The target is a PadR N-terminal domain-containing transcription regulator from a Thermoproteota archaeon.

Target sequence: MAPGRGPEMGRRWRWGARGAGLYGLYPTLVLLMISKGHTHGYEIKRRIEELTGSPLPEGLIYVTLRRLEASGLVVSTPVPGDPRGKRVYQLTPAGWQVLSARLAELRAMKGFIDAVLRFYEGGP

Starting nanobody, numbered sequentially along the chain: QVQLQESGGGLVQAGGSLRLSCAASGRTFSIRIMGWFRKAPGKEREFVAAIRWSDGSTYYADSVKGRFAFSRDNAKNTVYLQMNSLKPEDTAVYYCVADDLFNVVSPNPEAYLYWGQGTQVTVSS

This is the structural model for those sequences.
Amino acid sequence: MAPGRGPEMGRRWRWGARGAGLYGLYPTLVLLMISKGHTHGYEIKRRIEELTGSPLPEGLIYVTLRRLEASGLVVSTPVPGDPRGKRVYQLTPAGWQVLSARLAELRAMKGFIDAVLRFYEGGP
Amino acid sequence: QVQLQESGGGLVQAGGSLRLSCAASGRTFSIRIMGWFRKAPGKEREFVAAIRWSDGSTYYADSVKGRFAFSRDNAKNTVYLQMNSLKPEDTAVYYCVADDLFNVVSPNPEAYLYWGQGTQVTVSS
């Protein structure tokens, strides 16, 4: 069973209000997927679900993209000639800087976690 | 889940002062930005001021710069907006806001996830 799929139903939070769970990483994961060439909302959501092994609430991707654009971290343009009005998302320079900073934070967290676990698992 | 509770609004004469407070509760450790927006009748919500938790940097809309001062309690769960030299055009409902996405201050209200209920400030001429 993949991590993050545990039964934490009794203290569930609203989107974006949950603590250290995978939802706290979701905006960073959206930026990451855009950086890898996944430029449409549905595609981004699908790739994140594949990466994390966890389904995401419907609509979360579009709320997240709207907030990222409002923060100046991504921009969107309509696909020319698309009657459905699909949008292509790209990182702004600020979006790239934020992604880099967040990934550096994740690397530091990994180092901390490794140190804690090594201490527990190490003998006297 | 973060809840924001404003206080300190009221009626004041032009040239006067008010101090708004916003107490944050819930999972406050994740907050990266706190700020204030205001909404006057017939106008869009307007950015007023913000503070970045990581370094304490403050940001102000040009319309309030020099008159308003943003500060935080040492306990770091409460922020204040000292409003001096108030003008009738400062009349609005003032909203405390917070964001846990990133260390990015934005004048766009859609960037902010958490909003208080608002407190009325009325400046009479």

All structures and effects described here come from comparing computed models, and none has been measured.

## Trial 1: Phe102Ser + Glu110Asp

What is modeled first is Phe102Ser + Glu110Asp in the binder's CDR3 loop, and it appears to enhance binding. Phe102 lies against the target's Pro27, Leu31, Leu68, Leu73, Val98 and Arg102, whereas serine keeps only Leu73. Asp110 preserves the salt bridge to target Arg66.

The binder also shifts: its Arg32 now rests against target Arg102, its Asp100 pairs with Arg67, and its Leu101 reaches Leu73. This new seating may outweigh the lost aromatic contacts, though neither mutation can be credited alone. Both are carried forward.

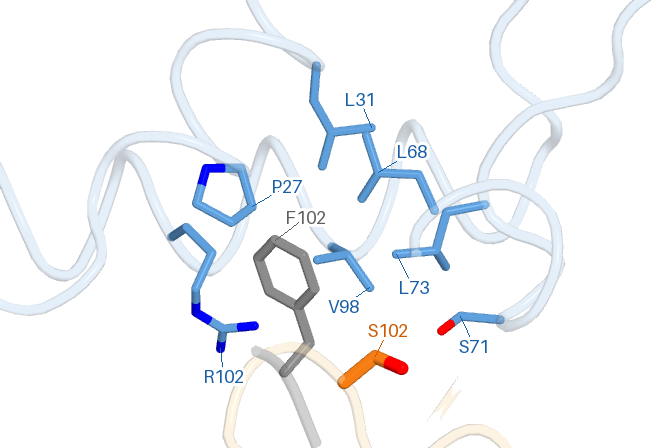
Phe102Ser, with the old side chain in gray, the new one in orange, and target residues including Leu31, Leu73 and Val98 in blue. The close-ups each come from a single predicted structure, whose polar contacts are dashed; the discussion ignores those that don't recur across predictions.

## Trial 2: Asn103Asp

The Asn103Asp variant shows better predicted binding. Neither residue makes a lasting contact from this CDR3 position, so the contacts do not explain the gain. An added negative charge may suit the arginine-rich target surface at a distance. The mutation joins the best design so far.

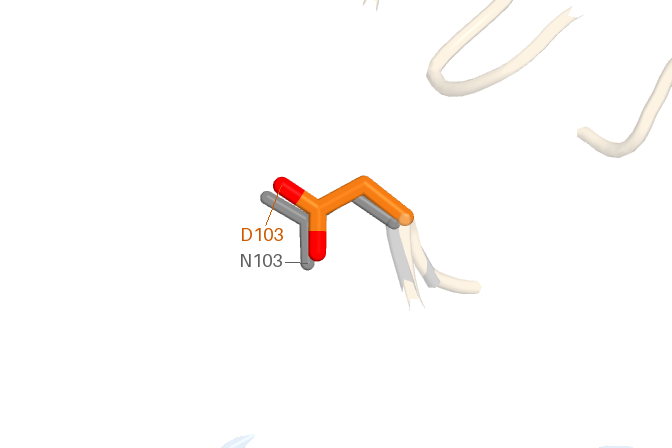
Asn103Asp, with no target residue near enough to be drawn.

## Trial 3: Asn108Leu

The model's verdict on Asn108Leu is impaired binding. Both side chains lie against target Ala70 from CDR3, so the hydrophobic replacement finds no new partner. The polar amide may better suit the loop's shape or its exposure to water. Asn108 stays.

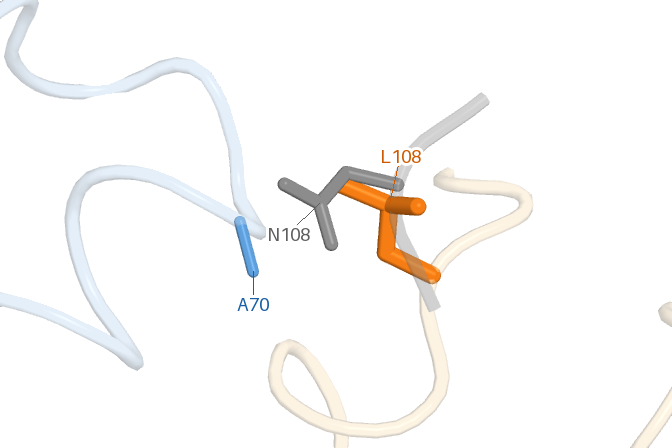
Asn108Leu beside target Ala70.

## Trial 4: Arg32Lys + Leu101Phe + Asp110Glu

For the Arg32Lys + Leu101Phe + Asp110Glu variant, the interface is predicted to bind better. Leu101 already touches the target's Pro27, Leu73, Val98 and Arg102, with a backbone hydrogen bond to the last. Phenylalanine keeps these and adds Thr28, Leu31 and Leu68, covering the largely hydrophobic patch that the binder's Phe102 originally occupied. Binder Val104 also comes to rest on Leu73.

Lys32 in CDR1 retains the salt bridge to target Glu105, and Glu110 the one to Arg66. Fuller packing is a plausible cause, but this trial does not isolate it. All three mutations are carried forward.

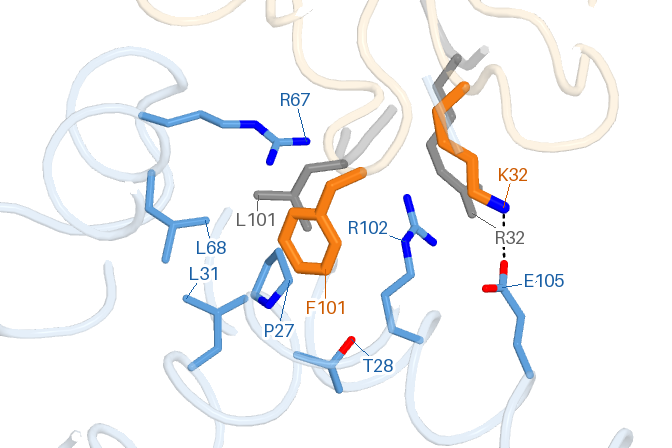
Leu101Phe and Arg32Lys among target residues including Pro27, Leu31, Leu68, Arg102 and Glu105.

## Trial 5: Ser106Ala + Tyr114Gln

In the presence of Ser106Ala + Tyr114Gln, both in CDR3, modeled binding appears greatly diminished. The Ser106 hydroxyl hydrogen-bonds to the backbone of target Ala70, while alanine has no hydroxyl and simply lies against Ser71. Position 114 has no persistent target contact in either form. The missing hydrogen bond is the visible loss, although the tyrosine may also support the loop. Neither mutation is kept.

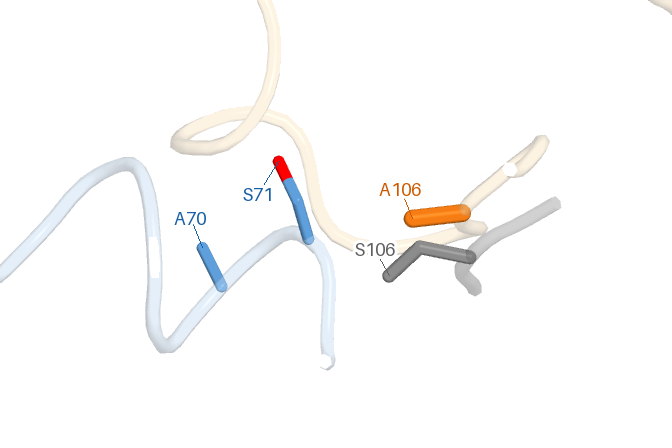
Ser106Ala near target Ala70 and Ser71.

## Trial 6: Phe101Val

Phe101Val is modeled here, and it appears to impair binding severely. Valine retains the contact with target Pro27 and the backbone hydrogen bond to Arg102, but no longer packs against Thr28, Leu31, Leu68, Leu73, Val98 or Arg102. Hydrophobic character alone seems insufficient: the side chain must be large enough to reach across the patch. Phe101 stays.

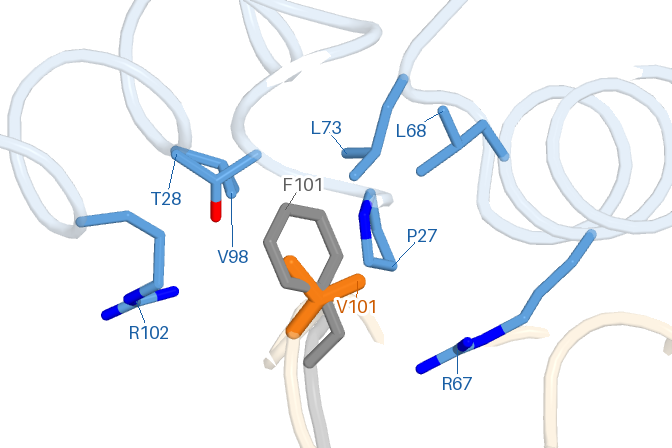
Phe101Val with target residues including Pro27, Leu68, Leu73 and Val98.

## Trial 7: Lys32Arg

The Lys32Arg variant shows essentially unchanged binding in the model. Either residue forms a salt bridge with target Glu105 while lying against the like-charged target Arg102. The two long, positive side chains appear interchangeable here, and the best design so far keeps lysine.

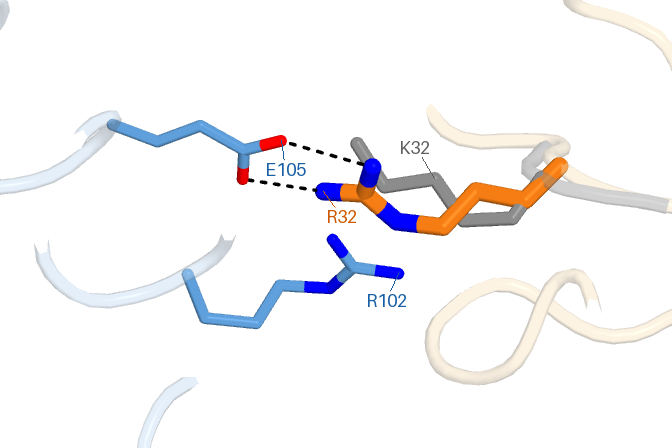
Lys32Arg near target Arg102 and Glu105.

## Trial 8: Lys32Arg + Asn108Leu

The prediction for Lys32Arg + Asn108Leu is strongly impaired binding. The model cannot place this variant reliably, so the fate of the contacts with target Glu105, Arg102 and Ala70 is unknown. Arginine alone is neutral and leucine alone is unfavorable in an earlier design, which casts suspicion on leucine without explaining the size of the drop. The pair is discarded.

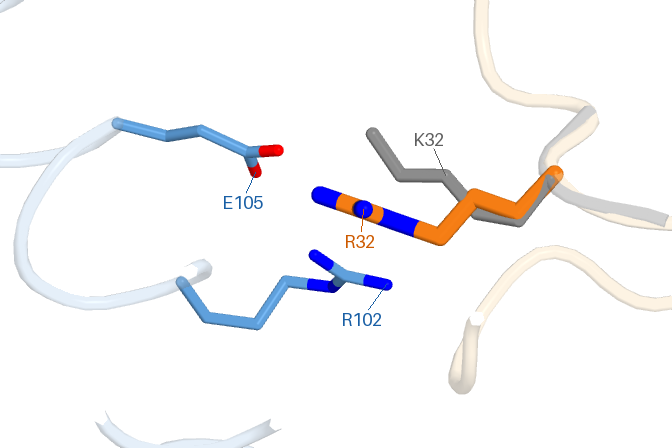
Lys32Arg near target Arg102 and Glu105, with the variant laid onto the earlier design's pose.

## Trial 9: Glu110Ala + Ala111Val + Leu113Lys

For Glu110Ala + Ala111Val + Leu113Lys, the interface is predicted to bind far worse, and no dependable binding position emerges. Alanine at 110 cannot form the salt bridge to target Arg66. Valine adds bulk where Ala111 meets the target's Ala70 and Ser71, and lysine brings positive charge where Leu113 lies against Arg67. Any of these CDR3 mutations could contribute, and none is kept.

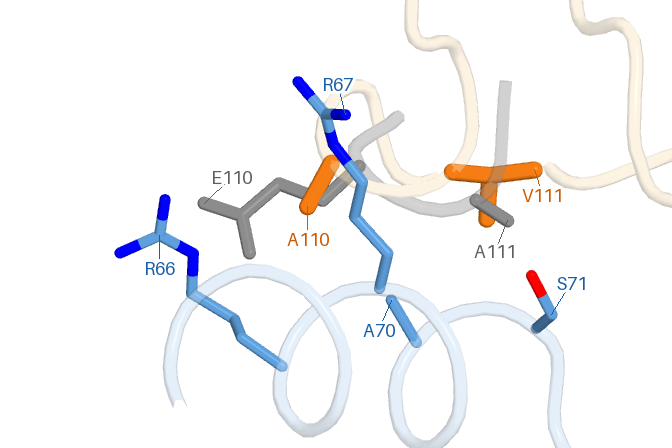
Ala111Val and Glu110Ala with target Arg66, Arg67, Ala70 and Ser71.

## Trial 10: Phe101Val + Asn108Leu + Ala111Phe

With Phe101Val + Asn108Leu + Ala111Phe present, predicted binding is much diminished, and the binder's placement is uncertain. The first two mutations are each unfavorable alone, with valine giving up most of the hydrophobic patch. A ring at 111 might also crowd the target's Ala70 and Ser71, but its effect cannot be separated. The best design so far stands.

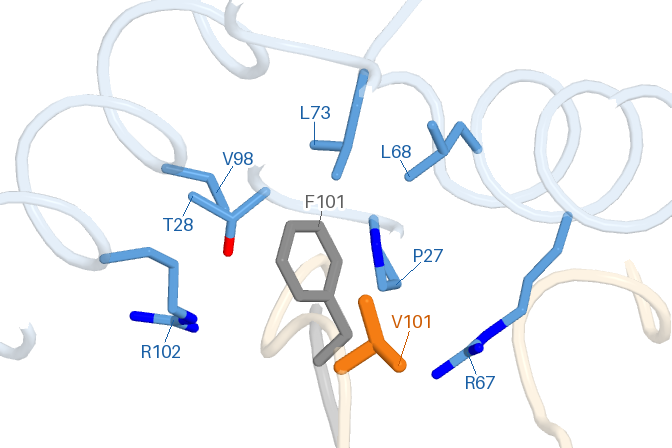
Phe101Val near target Pro27, Leu68, Leu73 and Val98, with the variant laid onto the earlier design's pose.

## Trial 11: Asp99Glu + Asp100Tyr

What is modeled in this case is Asp99Glu + Asp100Tyr, and it appears to impair binding sharply. Both CDR3 aspartates form salt bridges with target Arg67. The longer Glu99 only grazes it despite keeping the charge, and Tyr100 finds no stable partner. A new bridge from binder Asp103 to target Arg102 does not make up the difference. Arg67 seems to need precisely placed carboxylates, and both aspartates stay.

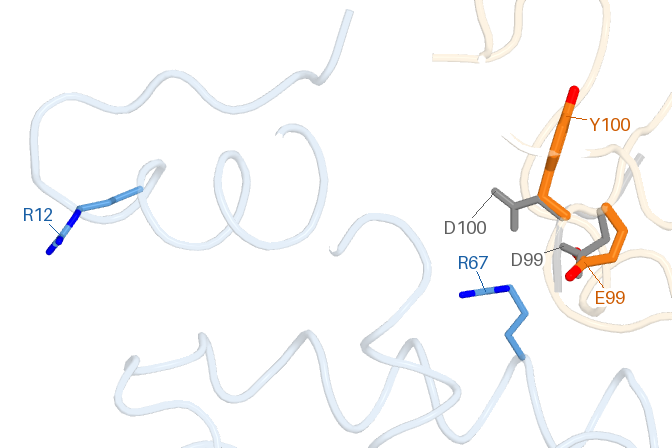
Asp99Glu and Asp100Tyr with target Arg12 and Arg67.

## Trial 12: Val104Trp + Leu113Val

The Val104Trp + Leu113Val variant shows far poorer predicted binding. Tryptophan trades the contact between Val104 and target Leu73 for one with Ala94, while Val113 still touches Arg67. The binder's Asp100 loses its salt bridge to Arg67 as its Asp103 gains one to target Arg102. These wider changes suggest a disturbed CDR3 loop, for which either mutation could be responsible. Both are dropped.

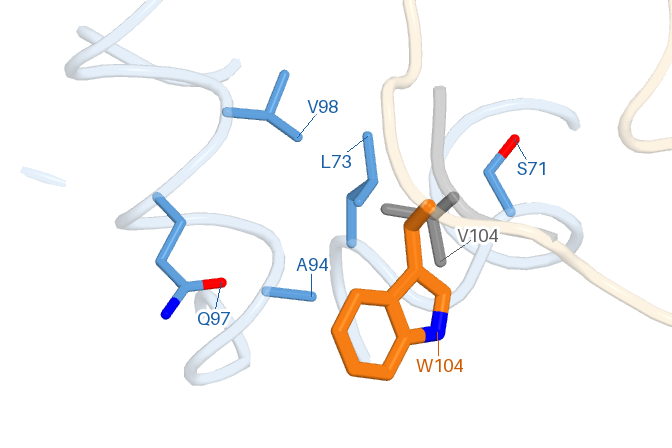
Val104Trp among target residues including Leu73, Ala94 and Val98.

## Trial 13: Arg27Gly + Asp99Lys

Model output for Arg27Gly + Asp99Lys indicates greatly impaired binding, without a trustworthy pose. The binder's Arg27, in CDR1, has no regular target contact to lose. Lysine at 99 replaces the acidic partner of target Arg67 with a like charge, making repulsion the likelier cause, although glycine could also loosen CDR1. Neither is adopted.

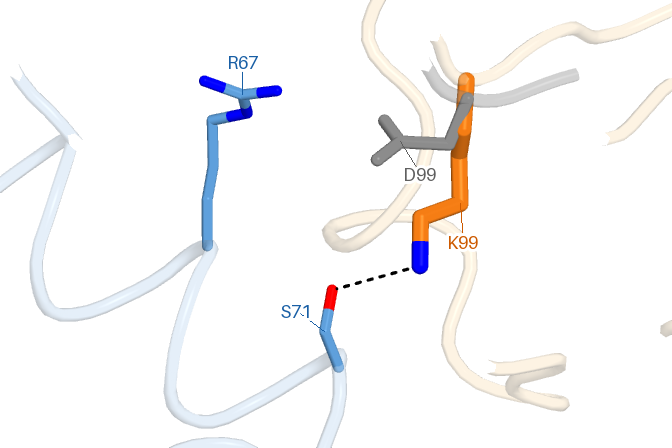
Asp99Lys near target Arg67 and Ser71.

## Trial 14: Ser102Phe + Val104Ile

For the Ser102Phe + Val104Ile variant, the modeled interface binds much worse. The binder's Ser102 only brushes the target's Ser71, Leu73 and Arg102. The restored phenylalanine settles on Ser71 rather than its original patch, which Phe101 fills in the best design so far. Ile104 loses Leu73 and scarcely reaches Ala94 and Val98. This stretch of loop may have little room for added bulk, and Ser102 and Val104 stay.

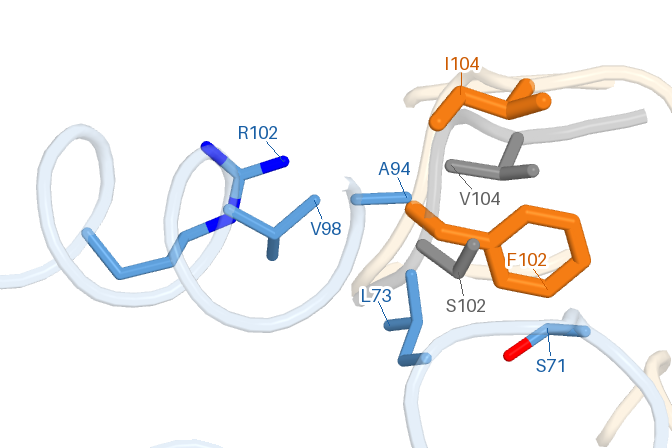
Val104Ile and Ser102Phe with target Ser71, Leu73, Ala94, Val98 and Arg102.

## Trial 15: Glu110Asp

In the presence of Glu110Asp, predicted binding appears about the same. The shorter aspartate no longer lies along target Arg66 but keeps the salt bridge, suggesting that charge matters more than length. Glu110 stays. Since reversing either Asp110Glu or Arg32Lys makes little difference, Leu101Phe is the probable source of the gain in trial 4.

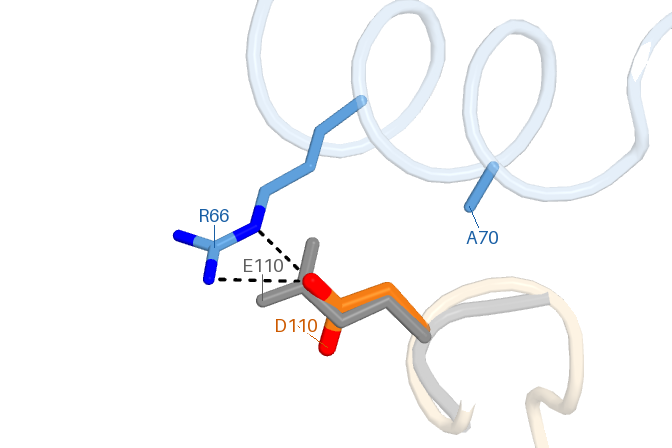
Glu110Asp near target Arg66 and Ala70.

## Trial 16: Lys32Tyr

Lys32Tyr, when modeled, appears to leave binding largely unaffected. Tyrosine lies against the target's Arg102 and Glu105 and replaces the salt bridge to Glu105 with a hydrogen bond. It also removes the positive charge beside Arg102, so lost attraction and relieved repulsion may roughly cancel. Lys32 is retained.

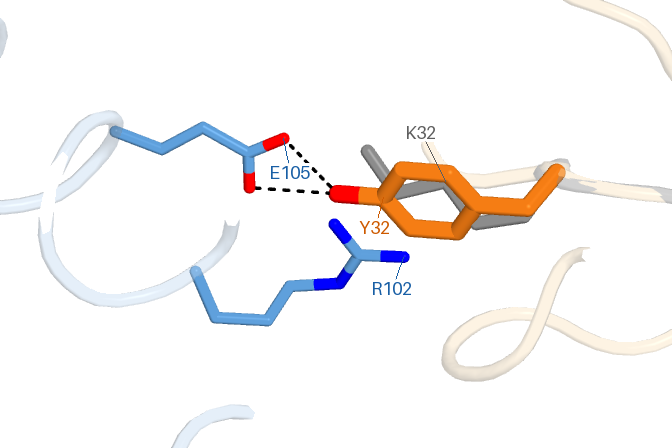
Lys32Tyr beside target Arg102 and Glu105.

## Trial 17: Ser102Phe + Asn108Ser + Glu110Lys

The Ser102Phe + Asn108Ser + Glu110Lys variant shows much poorer computed binding and no reliable docking position. Lysine puts a like charge where Glu110 pairs with target Arg66, phenylalanine adds bulk beside binder Phe101, and serine shortens the side chain touching target Ala70. Repulsion and crowding are plausible but cannot be told apart. None of the three is kept.

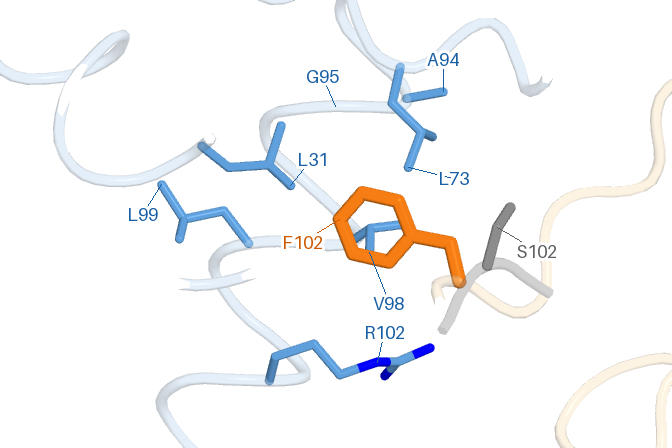
Ser102Phe near target Leu31, Leu73, Val98 and Arg102, with the variant laid onto the earlier design's pose.

## Trial 18: Asp100Asn + Glu110Leu

The model's result for Asp100Asn + Glu110Leu is severely impaired binding, with no convincing arrangement of the complex. The mutations neutralize acidic partners of the target's Arg67 and Arg66, respectively. The outcome fits a reliance on those salt bridges, without showing which matters more. Both acids stay.

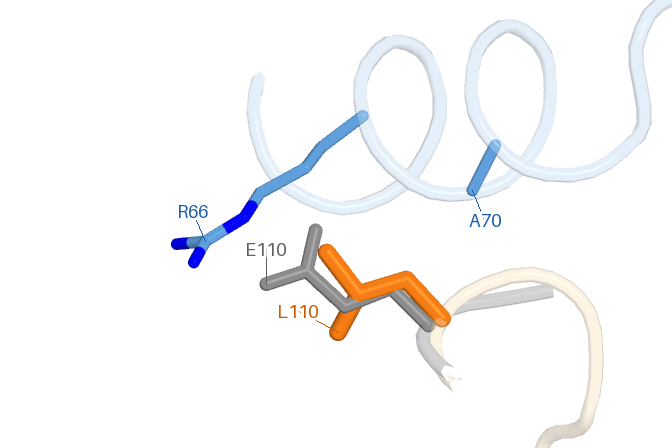
Glu110Leu near target Arg66 and Ala70, with the variant laid onto the earlier design's pose.

## What the predictions favor

The best design overall comes from trial 4 and differs from the start by Arg32Lys + Leu101Phe + Phe102Ser + Asn103Asp. It is predicted to bind far better than the starting nanobody, with moderate confidence in the modeled interface.

Final sequence: QVQLQESGGGLVQAGGSLRLSCAASGRTFSIKIMGWFRKAPGKEREFVAAIRWSDGSTYYADSVKGRFAFSRDNAKNTVYLQMNSLKPEDTAVYYCVADDFSDVVSPNPEAYLYWGQGTQVTVSS

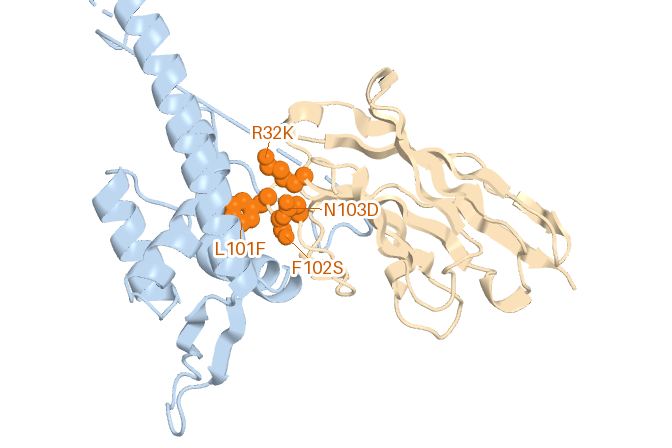
The whole final complex, with the target in pale blue, the binder in pale orange, and side chains that differ from the start as orange spheres.

The predictions favor a large hydrophobic side chain at binder position 101, where phenylalanine spans the target's Pro27, Thr28, Leu31, Leu68, Leu73, Val98 and Arg102. They also favor acids facing the target's arginines: aspartates at 99 and 100 for Arg67, and either acid at 110 for Arg66. Aspartate at 103 helps without a steady contact. Position 32 is more permissive, accepting lysine, arginine or tyrosine opposite target Glu105.

Around the target's Ala70 and Ser71, the favored binder has asparagine at 108, a hydrogen-bonding serine at 106 and a small alanine at 111. Its Ser102 stays small, its Val104 rests on Leu73, and its Leu113 on Arg67. Apart from position 108, the support for these choices comes only from combined mutations.

The clearest things to avoid are valine at 101 and leucine at 108. The combined trials also argue against removing or reversing the negative charges facing Arg66 and Arg67, losing the hydroxyl at 106, and adding bulk at 102, 104 or 111.